# Antibody variants against a lysine-centred site on AF_2093

A lysine projects from a helix of AF_2093, an uncharacterized protein of *Archaeoglobus fulgidus*, and both chains of this antibody Fv close around it with rings and carboxylates.

Target: MDVEIVEELSKMLAGRKAVTEEEIRRKAIRCALKIMGARLVGIDAELIEDVTCSLIDCPITLKSLHFSEKVKIGDVLFYHPHVIKPEKEDFEQAYFEYKQSKKFLDAFDIMREVTDRFFEGYEAEGRYMRKYTKDGRNYYAFFSTIDDTFEDVDIHLRMVDEVDGDYVVIVPTENELNPFLKFFKQYSEDAKRAGLKIWVVNPDEKTIDPFIGYPKDFRLLKGFKN

Starting Fv: VH: EVQLVESGGGLVKPGGSLRLSCAASGFTFRGYWMSWVRQAPGKGLEWVGRIKTKEDGGTTDYAAPVKGRFTISRDDSKNTLYLQMNSLKTEDTAVYYCTRSYYFRKGWPLDYWGQGTLVTVSS VL: DIVMTQSPDSLAVSLGERATINCKSSQSVLYSSEEMNWLAWYQQKPGQPPKLLMYWASQLEKGVPDRFSGSGSGAEFTLTISSLQAEDVAIYYCQQYYSTYTFGGGTKVEIK

All structures and outcomes here are computed predictions, untested by experiment. Binder residues carry H: or L: for the heavy or light chain and are numbered sequentially, not by an antibody scheme. Target residues have no prefix.

The lysine is K88. It forms salt bridges with H:D111 and L:E61 and lies against H:W108, H:P109 and L:Y55. Nearby, CDR-H3 aromatics cover F91, E92 and Y95, while CDR-L1 meets a strand at K72 and I73. The starting Fv is our first baseline.

## 1. H:F104W

The H:F104W form is predicted to grip the target far less tightly. The phenylalanine sits among I73, F78 and Y95, between strands and helix, whereas the tryptophan mutant cannot be placed reliably. The indole is probably too bulky for that space, and the baseline stands.

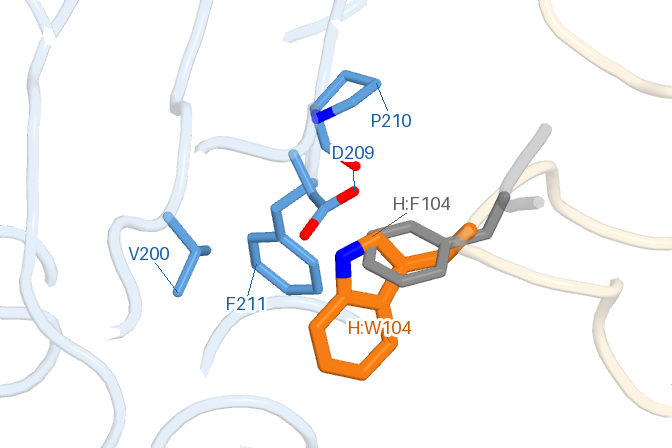
H:F104W with the old binder laid onto the new pose, showing the old side chain in gray, the new in orange, and target V200, D209, P210 and F211 in blue. Each close-up shows one of several predicted models, with close polar atoms joined by dashes; the discussion ignores those that don't recur across predictions.

## 2. H:R105H

Introduced into CDR-H3, H:R105H is a large improvement for predicted binding. Arginine and histidine both only graze G74, although elsewhere L:K62 gains a salt bridge to E89. The local contacts do not explain a gain this size. This mutant becomes the baseline.

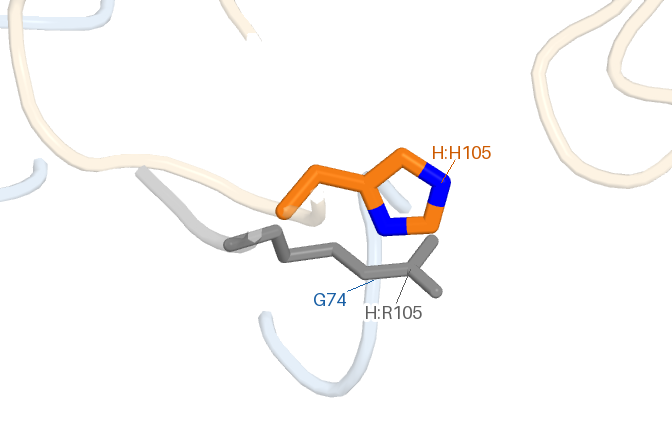
H:R105H beside target G74.

## 3. L:E34L + L:W38F

Built from the new baseline, L:E34L + L:W38F is modelled as much the weaker binder. L:E34 had rested against K72 and I73, and L:W38 against I73, but the mutant has no dependable docking geometry. Both mutations strip polar groups from CDR-L1, though their effects cannot be separated. Neither is kept.

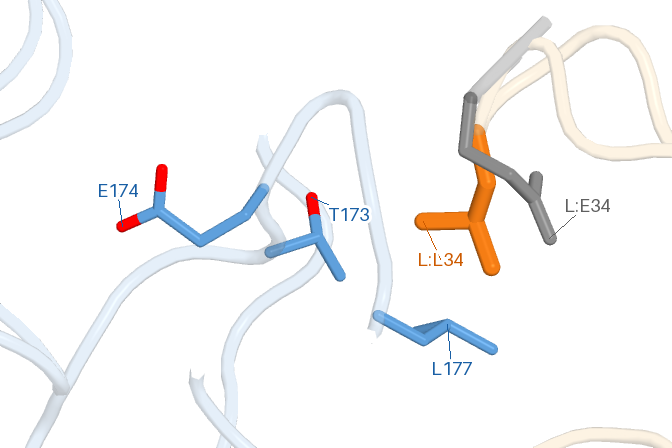
L:E34L with target T173, E174 and L177, the old binder overlaid on the new pose.

## 4. H:Y103W + L:Y31N

The H:Y103W + L:Y31N mutant shows reduced binding in the model. Tryptophan extends the contact at H:103 from Y95 to V76 and F78, while asparagine gives up L:Y31's light touch on K72 and G74. Meanwhile H:F104 loses Y95, and H:W108 its hydrogen bond to E92. The larger ring may unsettle its neighbours, but either mutation could be responsible, and both are dropped.

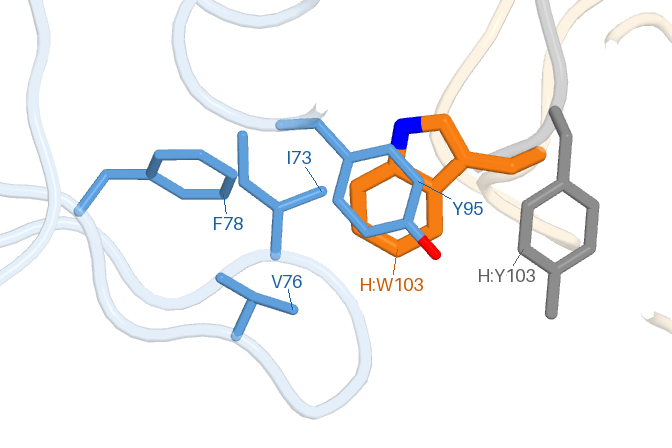
H:Y103W with target I73, V76, F78 and Y95.

## 5. L:Y55D

The L:Y55D form is expected to hold the target far less tightly. This framework tyrosine lies along K88 and hydrogen-bonds to its backbone; with aspartate, no trustworthy pose emerges. An acid near a lysine sounds attractive, but this one is probably too short to replace either contact. The tyrosine stays.

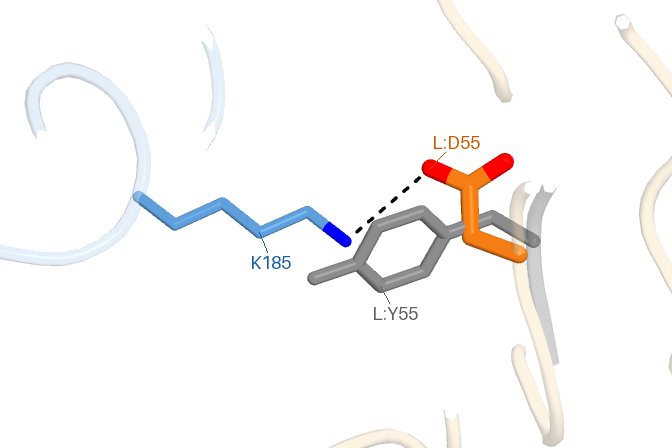
L:Y55D with target K185, the old binder overlaid on the new pose.

## 6. L:E34D + L:W38Y

Introduced together, L:E34D + L:W38Y are an improvement for computed binding. Aspartate keeps the contacts with K72 and I73 and adds a hydrogen bond to the G74 backbone. Tyrosine trades tryptophan's packing against I73 for another bond to that backbone. Alongside them, L:Y31 and L:S33 gain hydrogen bonds to D75 and K72, respectively.

The smaller polar side chains seem to let CDR-L1 settle against the target loop, though the credit belongs to the pair. Both enter the baseline.

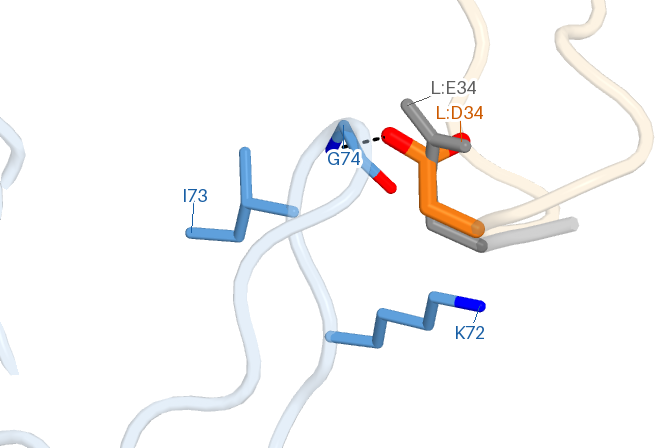
L:E34D with target K72, I73 and G74, the old binder overlaid on the new pose.

## 7. L:M36E

Made from that baseline, L:M36E is probably the weaker binder, as modelled. Methionine only brushes K72, whereas glutamate rests on I73. Holding a charge against a hydrophobic side chain may cost more than the contact returns. The mutation is not retained.

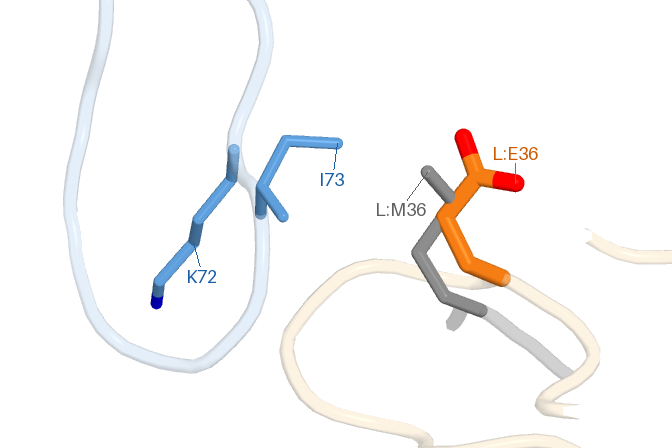
L:M36E with target K72 and I73.

## 8. L:M36K

The L:M36K mutant shows essentially unchanged predicted binding. Lysine also reaches I73, and L:S33 gains a bond to the G74 backbone while H:Y103 loses contact with K99. These changes may cancel, and reaching I73 is evidently not enough. The baseline is unchanged.

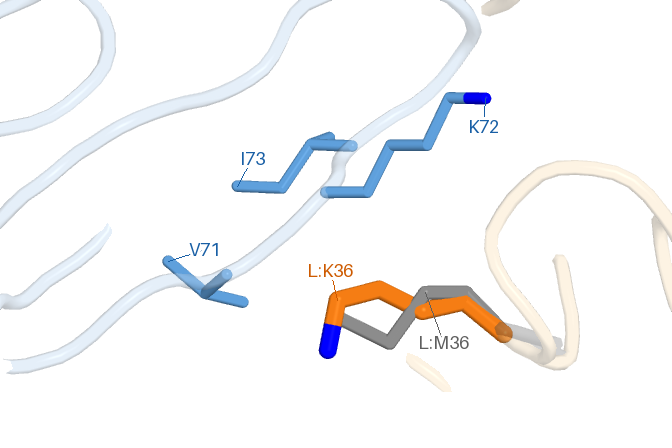
L:M36K with target V71, K72 and I73.

## 9. L:M36Q

The L:M36Q form is predicted to grip more tightly. Glutamine lies against I73 too, with no contact changes elsewhere. Since all three replacements reach I73, its advantage plausibly comes from doing so without a charge. L:Q36 is carried forward.

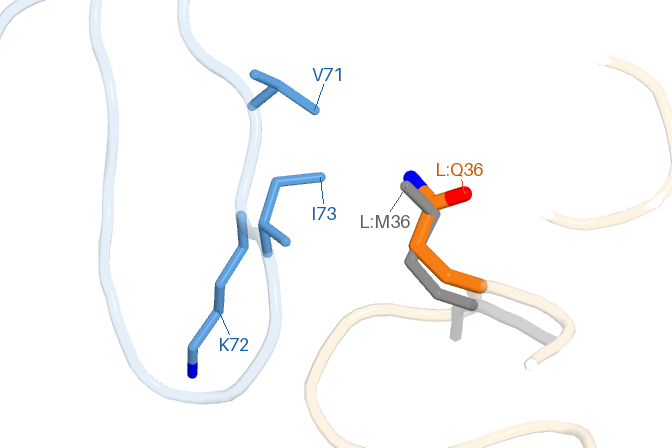
L:M36Q with target V71, K72 and I73.

## 10. H:D111E

In this background, H:D111E is a large setback for modelled binding. Either acid forms the salt bridge with K88 while sitting close to the like charges of E89 and E92. Elsewhere contacts shift, with H:Y103 losing Y95 and H:F104 losing G74. Fitting the extra methylene may displace CDR-H3, so the baseline keeps its aspartate.

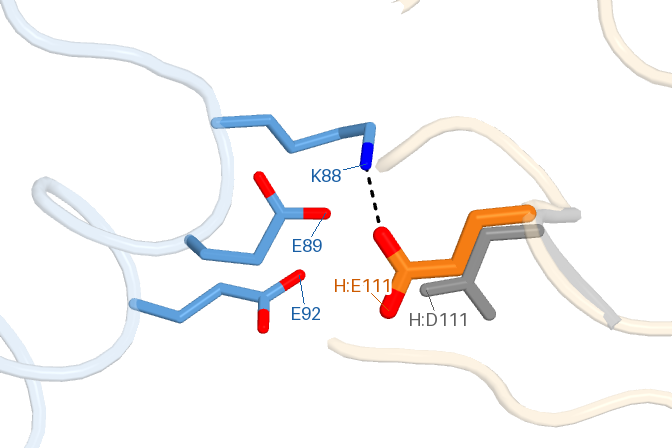
H:D111E with target K88, E89 and E92.

## 11. L:D34I

Built from the same baseline, L:D34I is computed to be much the weaker binder. Isoleucine packs along V71, K72 and I73, but its side chain cannot make aspartate's hydrogen bond to G74. The bonds from H:Y102 to E92 and H:H105 to D75 also disappear. Polar anchoring appears to matter more here than hydrophobic contact, and L:D34 stays.

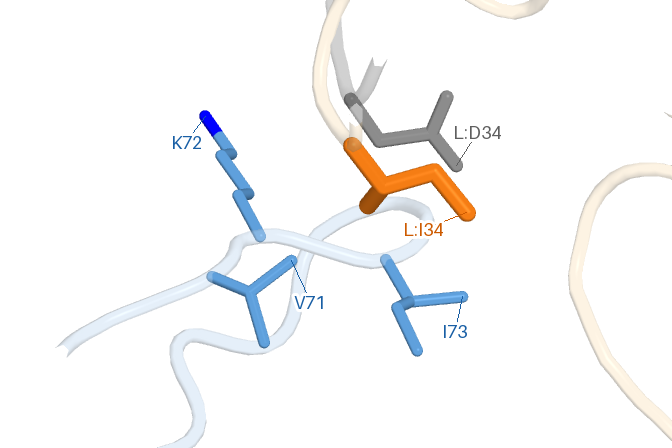
L:D34I with target V71, K72 and I73, the old binder overlaid on the new pose.

## 12. H:Y102M + L:Y31R

The H:Y102M + L:Y31R mutant shows sharply reduced binding in the prediction. Methionine still touches E92 but loses the bond to its backbone and exchanges Y95 for F96. Arginine finds no lasting partner, whereas L:Y31 covered G74 and D75 and hydrogen-bonded to the latter. Either loss could account for the drop, and both tyrosines remain.

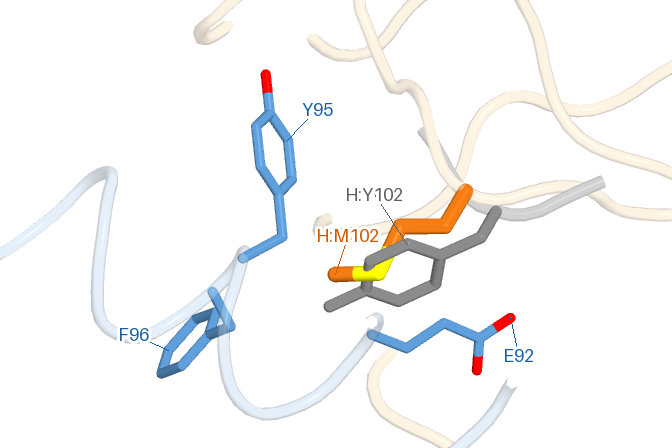
H:Y102M with target E92, Y95 and F96.

## 13. H:P109A

The H:P109A form is expected to grip far less tightly. Proline lies against K88, and with alanine the Fv has no convincing placement. The ring probably both cradles the lysine and restrains the CDR-H3 backbone. Proline is retained.

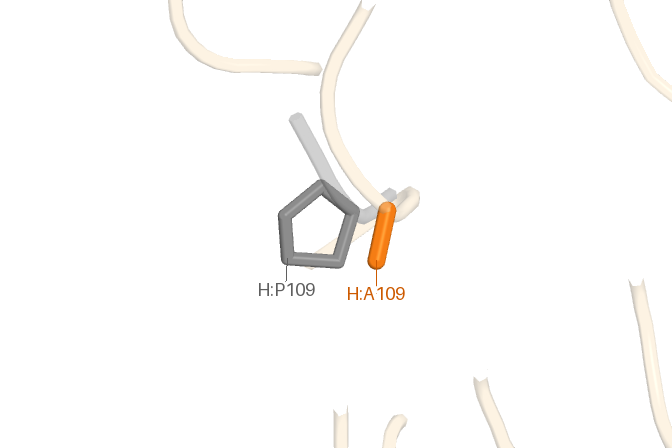
H:P109A with the old binder overlaid on the new pose and no target residue near enough to draw.

## 14. H:F104V

Introduced into the baseline, H:F104V is a roughly neutral change for predicted binding. Valine keeps I73 and Y95 and touches V76 and F78 in place of G74, while H:H105 loses its bond to D75. Taken with the tryptophan mutant, this suggests a hydrophobic space with a size limit and no need for a ring. The baseline keeps phenylalanine.

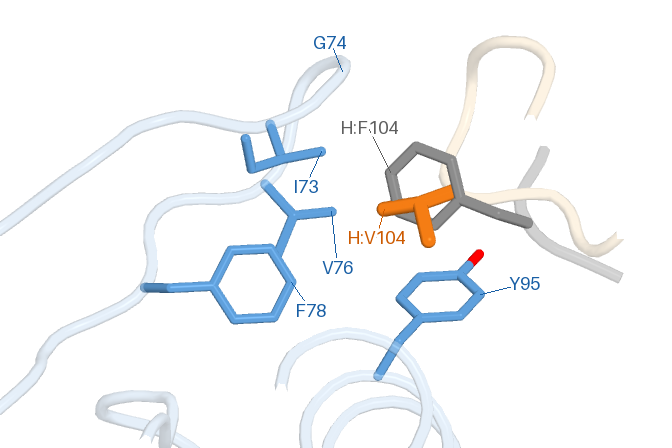
H:F104V with target I73, G74, V76, F78 and Y95.

## What the target wants

The best design of the series is mutant 9, carrying H:R105H + L:E34D + L:M36Q + L:W38Y. It is predicted to bind far better than the start, with a confidently modelled interface.

Final Fv: VH: EVQLVESGGGLVKPGGSLRLSCAASGFTFRGYWMSWVRQAPGKGLEWVGRIKTKEDGGTTDYAAPVKGRFTISRDDSKNTLYLQMNSLKTEDTAVYYCTRSYYFHKGWPLDYWGQGTLVTVSS VL: DIVMTQSPDSLAVSLGERATINCKSSQSVLYSSDEQNYLAWYQQKPGQPPKLLMYWASQLEKGVPDRFSGSGSGAEFTLTISSLQAEDVAIYYCQQYYSTYTFGGGTKVEIK

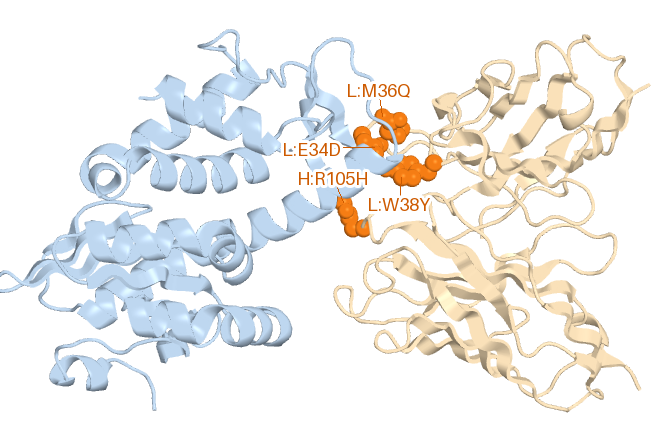
The final complex, with the target pale blue, the binder pale orange and side chains that differ from the start as orange spheres.

Around K88, the predictions favor proline at H:109, tyrosine at L:55 and the shorter acid at H:111. H:W108 and L:E61 also line this site but were not varied. Along E92 and Y95, the favored design keeps tyrosines at H:102 and H:103, each changed only in a double mutant, and a hydrophobe no larger than phenylalanine at H:104. Histidine is preferred to arginine at H:105, where it hydrogen-bonds to D75 and Y95 in the final model.

From K72 to D75, the predictions favor hydrogen-bonding partners: L:D34 together with L:Y38 at the G74 backbone, and L:Y31 at D75. Neutral glutamine does best at L:36, beside I73. They argue against extra bulk at H:104, extra length at H:111, trimming the rings around K88, and exchanging a backbone hydrogen bond for hydrophobic contact alone.